Q: What is the target, and where does the antibody sit on it?

A: It is a DUF2147 domain-containing protein from Bradyrhizobium. The site is an arginine-rich patch of strands and an adjoining loop. All structures and binding outcomes here are computed, and none has been measured.

Q: The target's sequence is: MKKLLTCVAAMGCLVALHSIAQARSAFDGSWDLVFVTQRGTCDPTYNFTVNITNGIVTHPNLIRFGGYVARSGAVRASVTVQDKFASGSGRLSSNSGRGRWSGHSGTARCSGYWTAQRN

The starting antibody Fv is: VH: EVQLVESGGGLVQPGRSLRLSCTASGFTFSDYDMSWVRQAPGKGLEWVAEIGNDNVVLHTEYAESVKGRFTISRDDSKSIVYLQMNSLRTEDTALYYCTRELDLERKRKGIVVFYMDVWGKGTTVTVSS VL: DIQMTQSPSSVSASVGDRVTITCRASQSISVKLNWYQQKPGKAPKLLIYAASSLQSGVPSRFSGSGSGTDFTLTISSLQPEDFASYFCQQSASDTSTFGGGTKVEME

Computed backbone of the complex, before any changes:
Amino acid sequence: MKKLLTCVAAMGCLVALHSIAQARSAFDGSWDLVFVTQRGTCDPTYNFTVNITNGIVTHPNLIRFGGYVARSGAVRASVTVQDKFASGSGRLSSNSGRGRWSGHSGTARCSGYWTAQRN
Amino acid sequence: EVQLVESGGGLVQPGRSLRLSCTASGFTFSDYDMSWVRQAPGKGLEWVAEIGNDNVVLHTEYAESVKGRFTISRDDSKSIVYLQMNSLRTEDTALYYCTRELDLERKRKGIVVFYMDVWGKGTTVTVSS
Amino acid sequence: DIQMTQSPSSVSASVGDRVTITCRASQSISVKLNWYQQKPGKAPKLLIYAASSLQSGVPSRFSGSGSGTDFTLTISSLQPEDFASYFCQQSASDTSTFGGGTKVEME
Repeated sequence: MKKLLTCVAAMGCLVALHSIAQARSAFDGSWDLVFVTQRGTCDPTYNFTVNITNGIVTHPNLIRFGGYVARSGAVRASVTVQDKFASGSGRLSSNSGRGRWSGHSGTARCSGYWTAQRN
Repeated sequence: EVQLVESGGGLVQPGRSLRLSCTASGFTFSDYDMSWVRQAPGKGLEWVAEIGNDNVVLHTEYAESVKGRFTISRDDSKSIVYLQMNSLRTEDTALYYCTRELDLERKRKGIVVFYMDVWGKGTTVTVSS
Repeated sequence: DIQMTQSPSSVSASVGDRVTITCRASQSISVKLNWYQQKPGKAPKLLIYAASSLQSGVPSRFSGSGSGTDFTLTISSLQPEDFASYFCQQSASDTSTFGGGTKVEME
């Protein structure tokens, strides 16, 4: 019984992990992001190069930069650097993406749009 | 030749609804953000709502005084922006202007500043019992 | 919301006078401030955007200055067609706000 449950759970986990990996890998790679401030007094632009691996967004140096890309290309991500914070959402296609972001720099509340281009 | 024409105003009782329309012409409507600004009789200007031009990444904002009661929307195929006004109150009585927003950034990369460069003549909403 | 305190609420002036109108924001808005003119029975008209940039077709006697929280609209030599109401507007916040307005009227 215990071995059969472990085997069934392992098989179920492999199927689930495979499906998640396939969905998330469609957007995997290196992406250049440009954040443009439209509202607030934050800096006019912010630039990031991020990696997407199995749908997970990471930045090589900013450990508090992260996000997730769904099978559909829908993305949610956030970044925190000292007293600056931004969160955003939008959509990726095969080589590009766009969306909106909101956040703050110190006490200044800001928002705008972002664009992405695959490397 | 750039024009904004508002319609749909009228006299209504408190608690009722109205839908305002603003028909745009003379420019590429889908390239511009749009706003509603109102002016109560003998009073100043009050920004009401705005809607972004991106049909994939939707953006709307509302003044606190109308949030939850008013809904801004747009139909780019008809070049129309709408303001659905629900649960109307006497303090919503005003002349409602449709405005086009333009930004400084399109001239050079830099600080973005939005401003309202084109205004309609407005449509009057009177909320009275 | 960012509160815009506009002063004075009215000013009596004569043709040729220098008129100064001020707006103060409740927090810094950088240069994200615009000025509009409204004549009786008419829609508002943009005069100045981004604190100091003059809109096309607006006479050079109009000028704007300021950044941060304190802003000024100046009419260097008032003309008969300048008797109107003037409004500042901040576009720094997602929720834009106007000043209370200044009525410039004939003395």

What holds them together?

A: Numbering runs sequentially along each chain, not by an antibody scheme. Target Arg39 forms salt bridges with heavy Glu50 and Glu101, while heavy CDR-H2 meets target Arg98 and Arg100. Heavy CDR-H3 lies against target Thr37 through Arg39, and the light chain reaches the loop at target Gly40 and Thr41.

Q: Does heavy p.His59Val + heavy p.Glu105Lys undermine what the starting design does well?

A: Yes, it severely undermines predicted binding, so the start remains the incumbent, our best design so far. Heavy His59 rests against target Arg100 and hydrogen-bonds to it, whereas heavy Glu105 only grazes target Val36 and Tyr113. The variant cannot be placed reliably, and this round alone cannot separate the two changes.

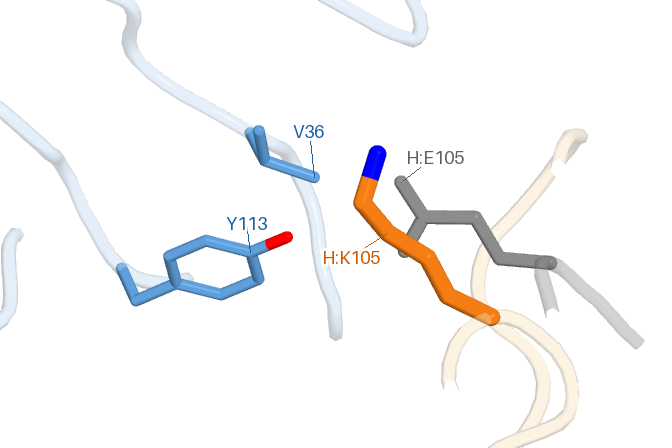
Heavy p.Glu105Lys is shown with the old side chain gray, the new one orange, and target Val36 and Tyr113 blue. Each close-up shows one of several predicted models, with close polar atoms joined by dashes; a bond that most other predictions lack is treated as absent in the text.

Q: How does heavy p.Glu105Lys alone compare with the incumbent in affinity?

A: It is predicted to outperform the incumbent and takes its place. Heavy Lys105 trades that faint contact for no consistent contact at all, so the contacts do not explain the gain. The result does implicate the loss of heavy His59 in the previous round.

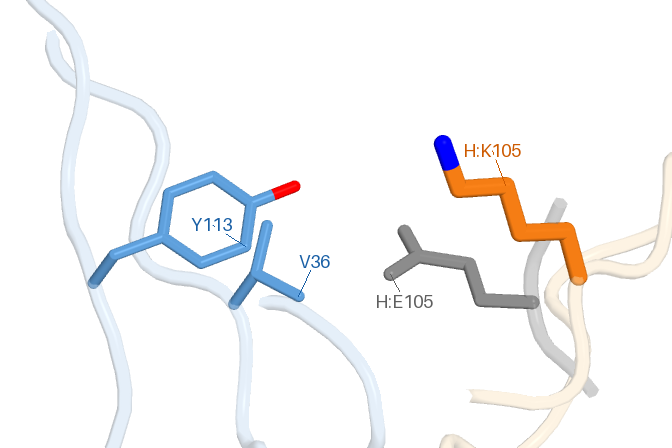
Heavy p.Glu105Lys appears with target Val36 and Tyr113.

Q: Following heavy p.Asp54Pro, how does binding compare?

A: It is predicted to be worse, and the change is dropped. Heavy Asp54 in CDR-H2 forms a salt bridge with target Arg98, which proline merely brushes. Heavy Asn55 gains a backbone hydrogen bond to that arginine, while heavy Val56 leaves it for target Tyr113. These adjustments apparently cannot replace the charge pair.

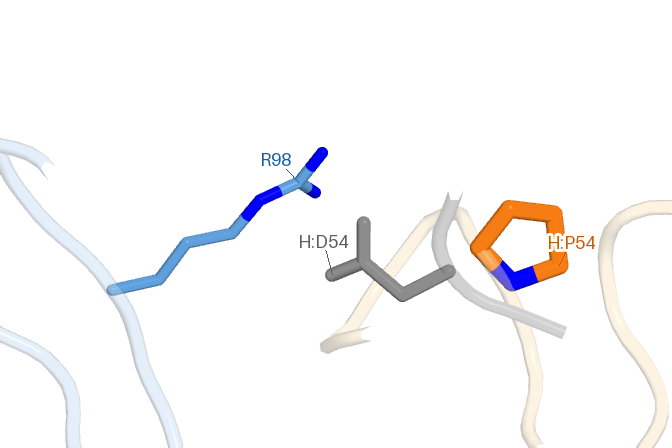
Heavy p.Asp54Pro appears with target Arg98.

Q: Is light p.Ser91Met harmful or helpful?

A: Harmful, by the prediction, so the serine stays. Light Ser91 in CDR-L3 hydrogen-bonds through its backbone to target Arg39, and methionine leaves no dependable pose. A longer side chain may disturb the backbone's placement.

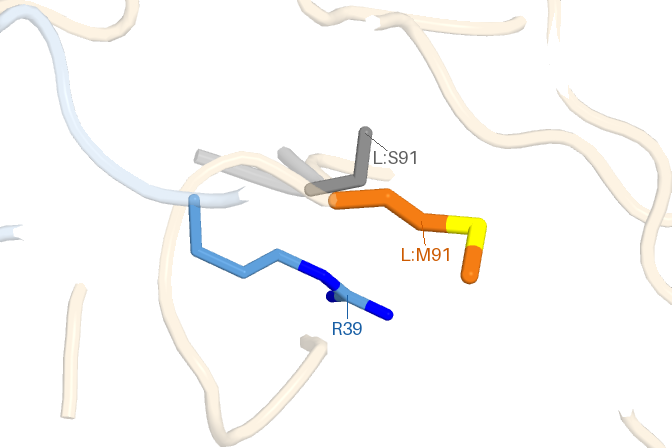
Light p.Ser91Met is drawn with target Arg39.

Q: Does heavy p.Leu58Glu + light p.Ala92Phe undermine the incumbent's hold?

A: Yes, the modelled hold is far weaker, and neither change is kept. Heavy Leu58 in CDR-H2 hardly reaches target Arg100, while light Ala92 in CDR-L3 shares a backbone-to-backbone hydrogen bond with target Gly40. The variant's placement is uncertain, and either change could be responsible.

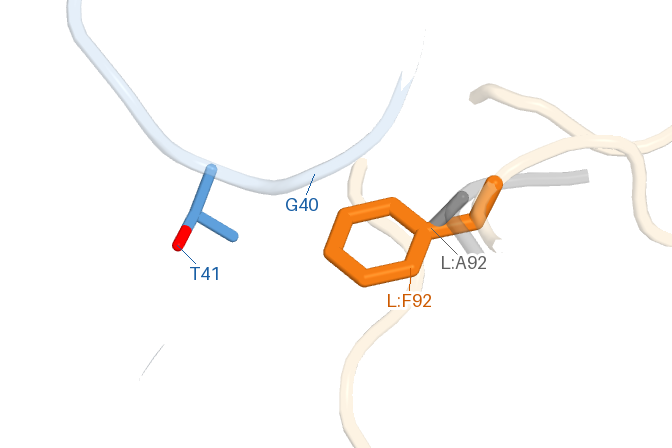
Light p.Ala92Phe is drawn with target Gly40 and Thr41.

Q: How does the light p.Lys32Arg variant compare in affinity?

A: It is expected to fall far short, so the incumbent stands. Light Lys32 in CDR-L1 hydrogen-bonds to the backbone of target Gln38 and Gly40, but arginine yields no convincing complex. The charge is unchanged, which suggests that the broad guanidinium group fits poorly where lysine's compact tip sits.

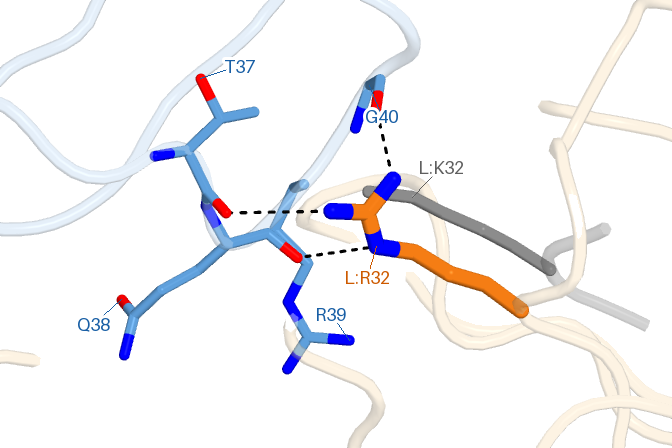
Light p.Lys32Arg appears with target Thr37, Gln38, Arg39 and Gly40.

Q: Following light p.Ile29Leu, how does the antibody bind?

A: Comparably, in the prediction, and the incumbent keeps isoleucine. Both side chains at this CDR-L1 position only skim target Thr41, so a similar hydrophobic residue probably alters little.

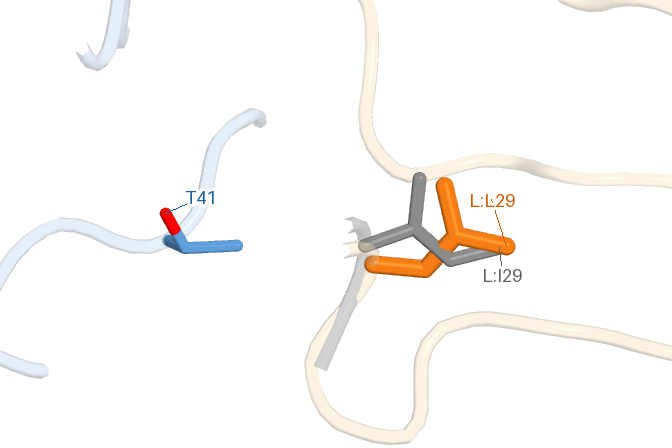
Light p.Ile29Leu is shown with target Thr41.

Q: Is light p.Ala92Asp harmful or helpful?

A: Very harmful, as computed, and it is discarded. Alanine's backbone bond to target Gly40 gives way to a complex with no trustworthy arrangement. A negative charge may be costly so close to the target's backbone carbonyls.

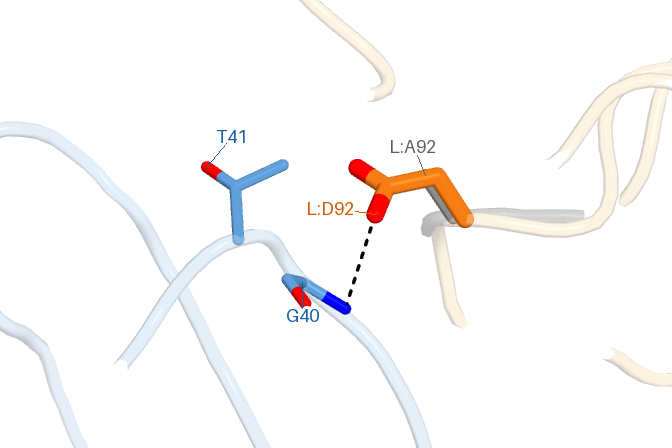
Light p.Ala92Asp is shown with target Gly40 and Thr41.

Q: Does heavy p.Lys109Ser + light p.Ala92Asn undermine what the incumbent does well?

A: No, it is predicted to build on it, and both changes carry forward. Light Asn92 keeps the backbone bond to target Gly40 and also nestles against that glycine. Heavy position 109 in CDR-H3 only grazes target Pro44 with either residue. A neutral amide may suit the loop where aspartate's charge does not, but neither change can be credited alone.

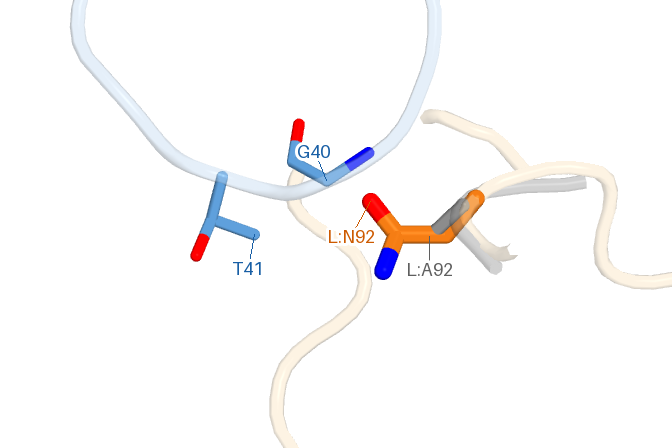
Light p.Ala92Asn appears with target Gly40 and Thr41.

Q: Where does heavy p.Val112Thr stand against the incumbent in affinity?

A: It matches it closely in the prediction, and valine stays. Both residues lean on target Gln38 from CDR-H3. Their shared branched shape seems to matter more than threonine's added hydroxyl.

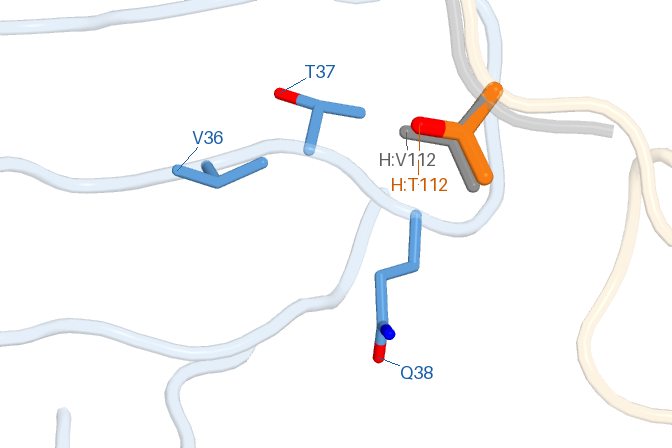
Heavy p.Val112Thr is drawn with target Val36, Thr37 and Gln38.

Q: Following heavy p.Asp33Tyr, how does binding compare?

A: It is predicted to be better, making this the incumbent. Heavy Asp33 in CDR-H1 has no lasting contact with the target, whereas tyrosine hydrogen-bonds to target Gln38 and Arg100. Its ring plausibly carries the hydroxyl across a gap that aspartate cannot span.

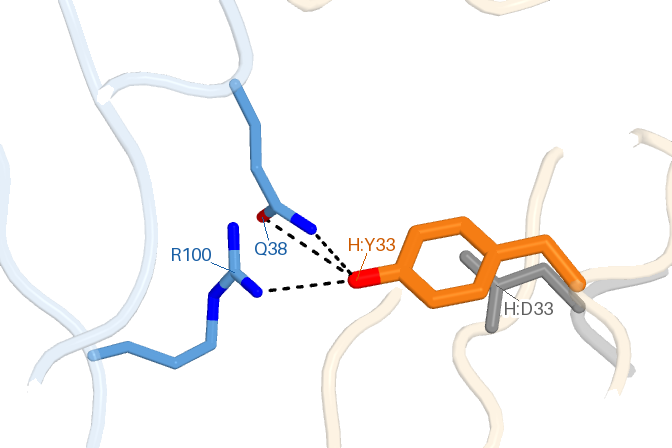
Heavy p.Asp33Tyr is shown with target Gln38 and Arg100.

Q: Is heavy p.Tyr33Lys + light p.Ser91Arg harmful or helpful?

A: Strongly harmful, by the prediction, and both are dropped. The pair removes the tyrosine that bonds to target Gln38 and Arg100 and alters the residue whose backbone holds target Arg39. No reliable pose emerges. Added positive charges may repel those arginines, though each change's share is unknown.

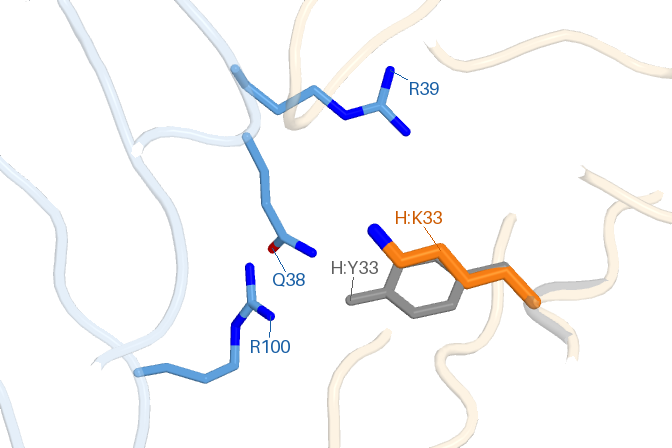
Heavy p.Tyr33Lys is laid onto the earlier design's pose, with target Gln38, Arg39 and Arg100.

Q: Does light p.Asp94Glu undermine the incumbent?

A: No, it keeps pace in predicted binding, though it is not adopted. Either acid at this CDR-L3 position lies against target Arg39 and hydrogen-bonds to target Ser111. The longer glutamate adds a salt bridge to target Arg100, but heavy His59 loses its hydrogen bond to that arginine, so the effects may cancel.

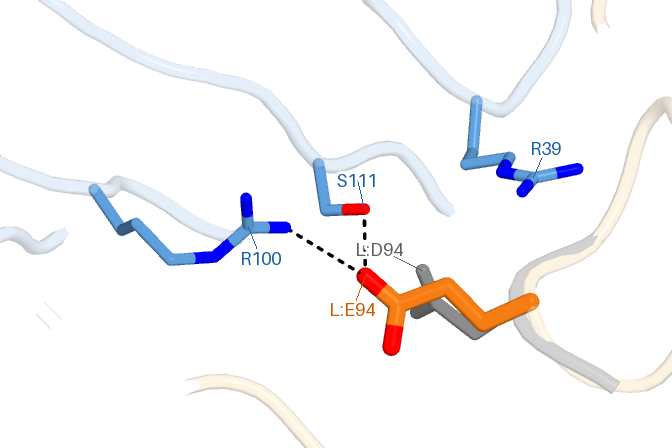
Light p.Asp94Glu appears with target Arg39, Arg100 and Ser111.

Q: How does heavy p.Asn55Trp compare in affinity?

A: It is computed to fall short, so asparagine stays. Heavy Asn55 in CDR-H2 has no stable target contact. Tryptophan just brushes target Arg98, while heavy Val57 loses its packing against target Gly99. The bulky ring may shift the loop for little return.

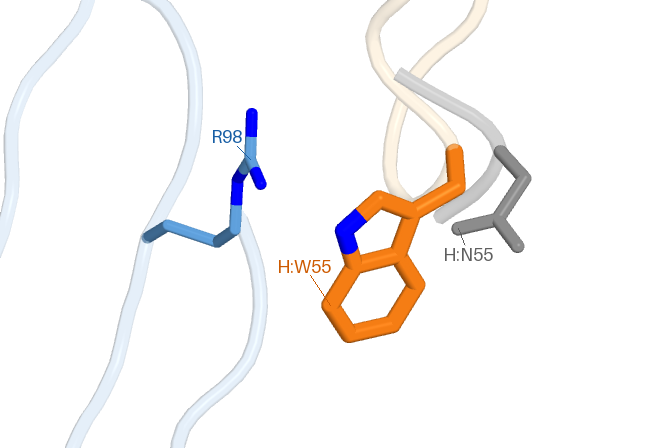
Heavy p.Asn55Trp is drawn with target Arg98.

Q: Following heavy p.Phe114His, how does the antibody bind?

A: Worse, as modelled, and phenylalanine is retained. Both rings press against target Gln38 and Arg39 from CDR-H3, so the contacts alone do not explain it. The larger, less polar phenyl ring may cover those side chains better.

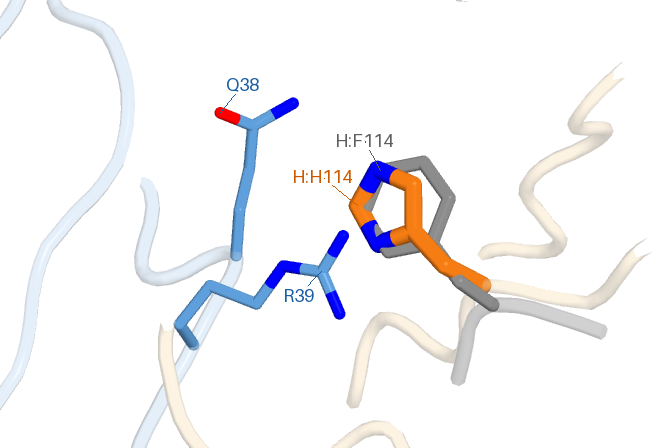
Heavy p.Phe114His is shown with target Gln38 and Arg39.

Q: Is light p.Ser93Leu harmful or helpful?

A: Harmful, the prediction suggests, and it is left out. Light Ser93 in CDR-L3 scarcely meets target Arg39, and leucine only skims target Arg39 and Arg109. Light Asn92 gains a hydrogen bond to the backbone of target Gly40, and light Asp94 gains a salt bridge with target Arg39. Those gains leave the decline unexplained.

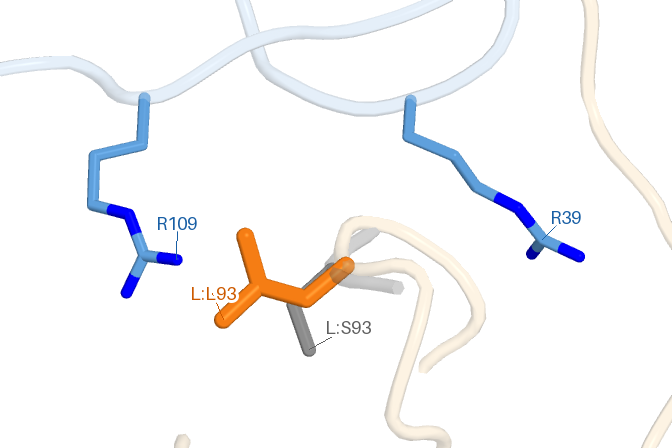
Light p.Ser93Leu appears with target Arg39 and Arg109.

Q: Which design comes out best overall?

A: The one carrying heavy p.Asp33Tyr + heavy p.Glu105Lys + heavy p.Lys109Ser + light p.Ala92Asn. It is predicted to bind far better than the start, with moderate confidence in its modelled interface.

Its sequence is: VH: EVQLVESGGGLVQPGRSLRLSCTASGFTFSDYYMSWVRQAPGKGLEWVAEIGNDNVVLHTEYAESVKGRFTISRDDSKSIVYLQMNSLRTEDTALYYCTRELDLKRKRSGIVVFYMDVWGKGTTVTVSS VL: DIQMTQSPSSVSASVGDRVTITCRASQSISVKLNWYQQKPGKAPKLLIYAASSLQSGVPSRFSGSGSGTDFTLTISSLQPEDFASYFCQQSNSDTSTFGGGTKVEME

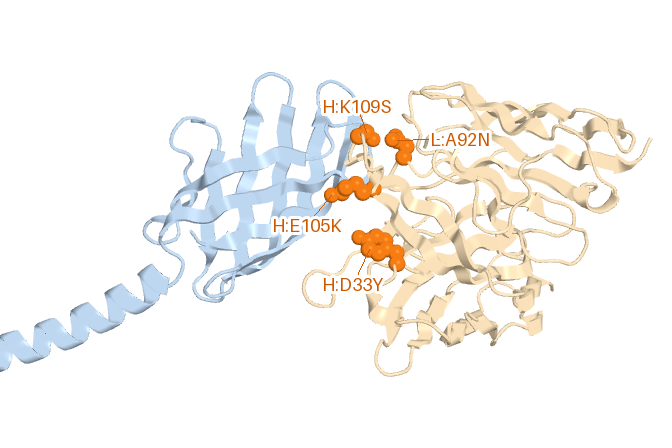
The whole final complex shows the target in pale blue and the antibody in pale orange, with side chains that differ from the start as orange spheres.

Q: What does this target want from a binder?

A: The predictions favor well-placed partners for its arginines. That means an acid at heavy 54 for target Arg98, and hydrogen-bonding rings, heavy Tyr33 and His59, for target Arg100. Heavy Glu50 and Glu101 pair with target Arg39, though neither is varied. Against target Gln38, heavy 114 prefers phenylalanine to histidine, while heavy 112 accepts valine or threonine. Heavy Lys105 is favored without a clear structural reason.

Around the target loop, they favor lysine at light 32, a small serine at light 91, and either acid at light 94. Neutral asparagine suits light 92, at least alongside heavy Ser109. They disfavor aspartate at light 92, arginine at light 32, proline at heavy 54, and the bulkier replacements at heavy 55, light 91 and light 93, even when new contacts appear.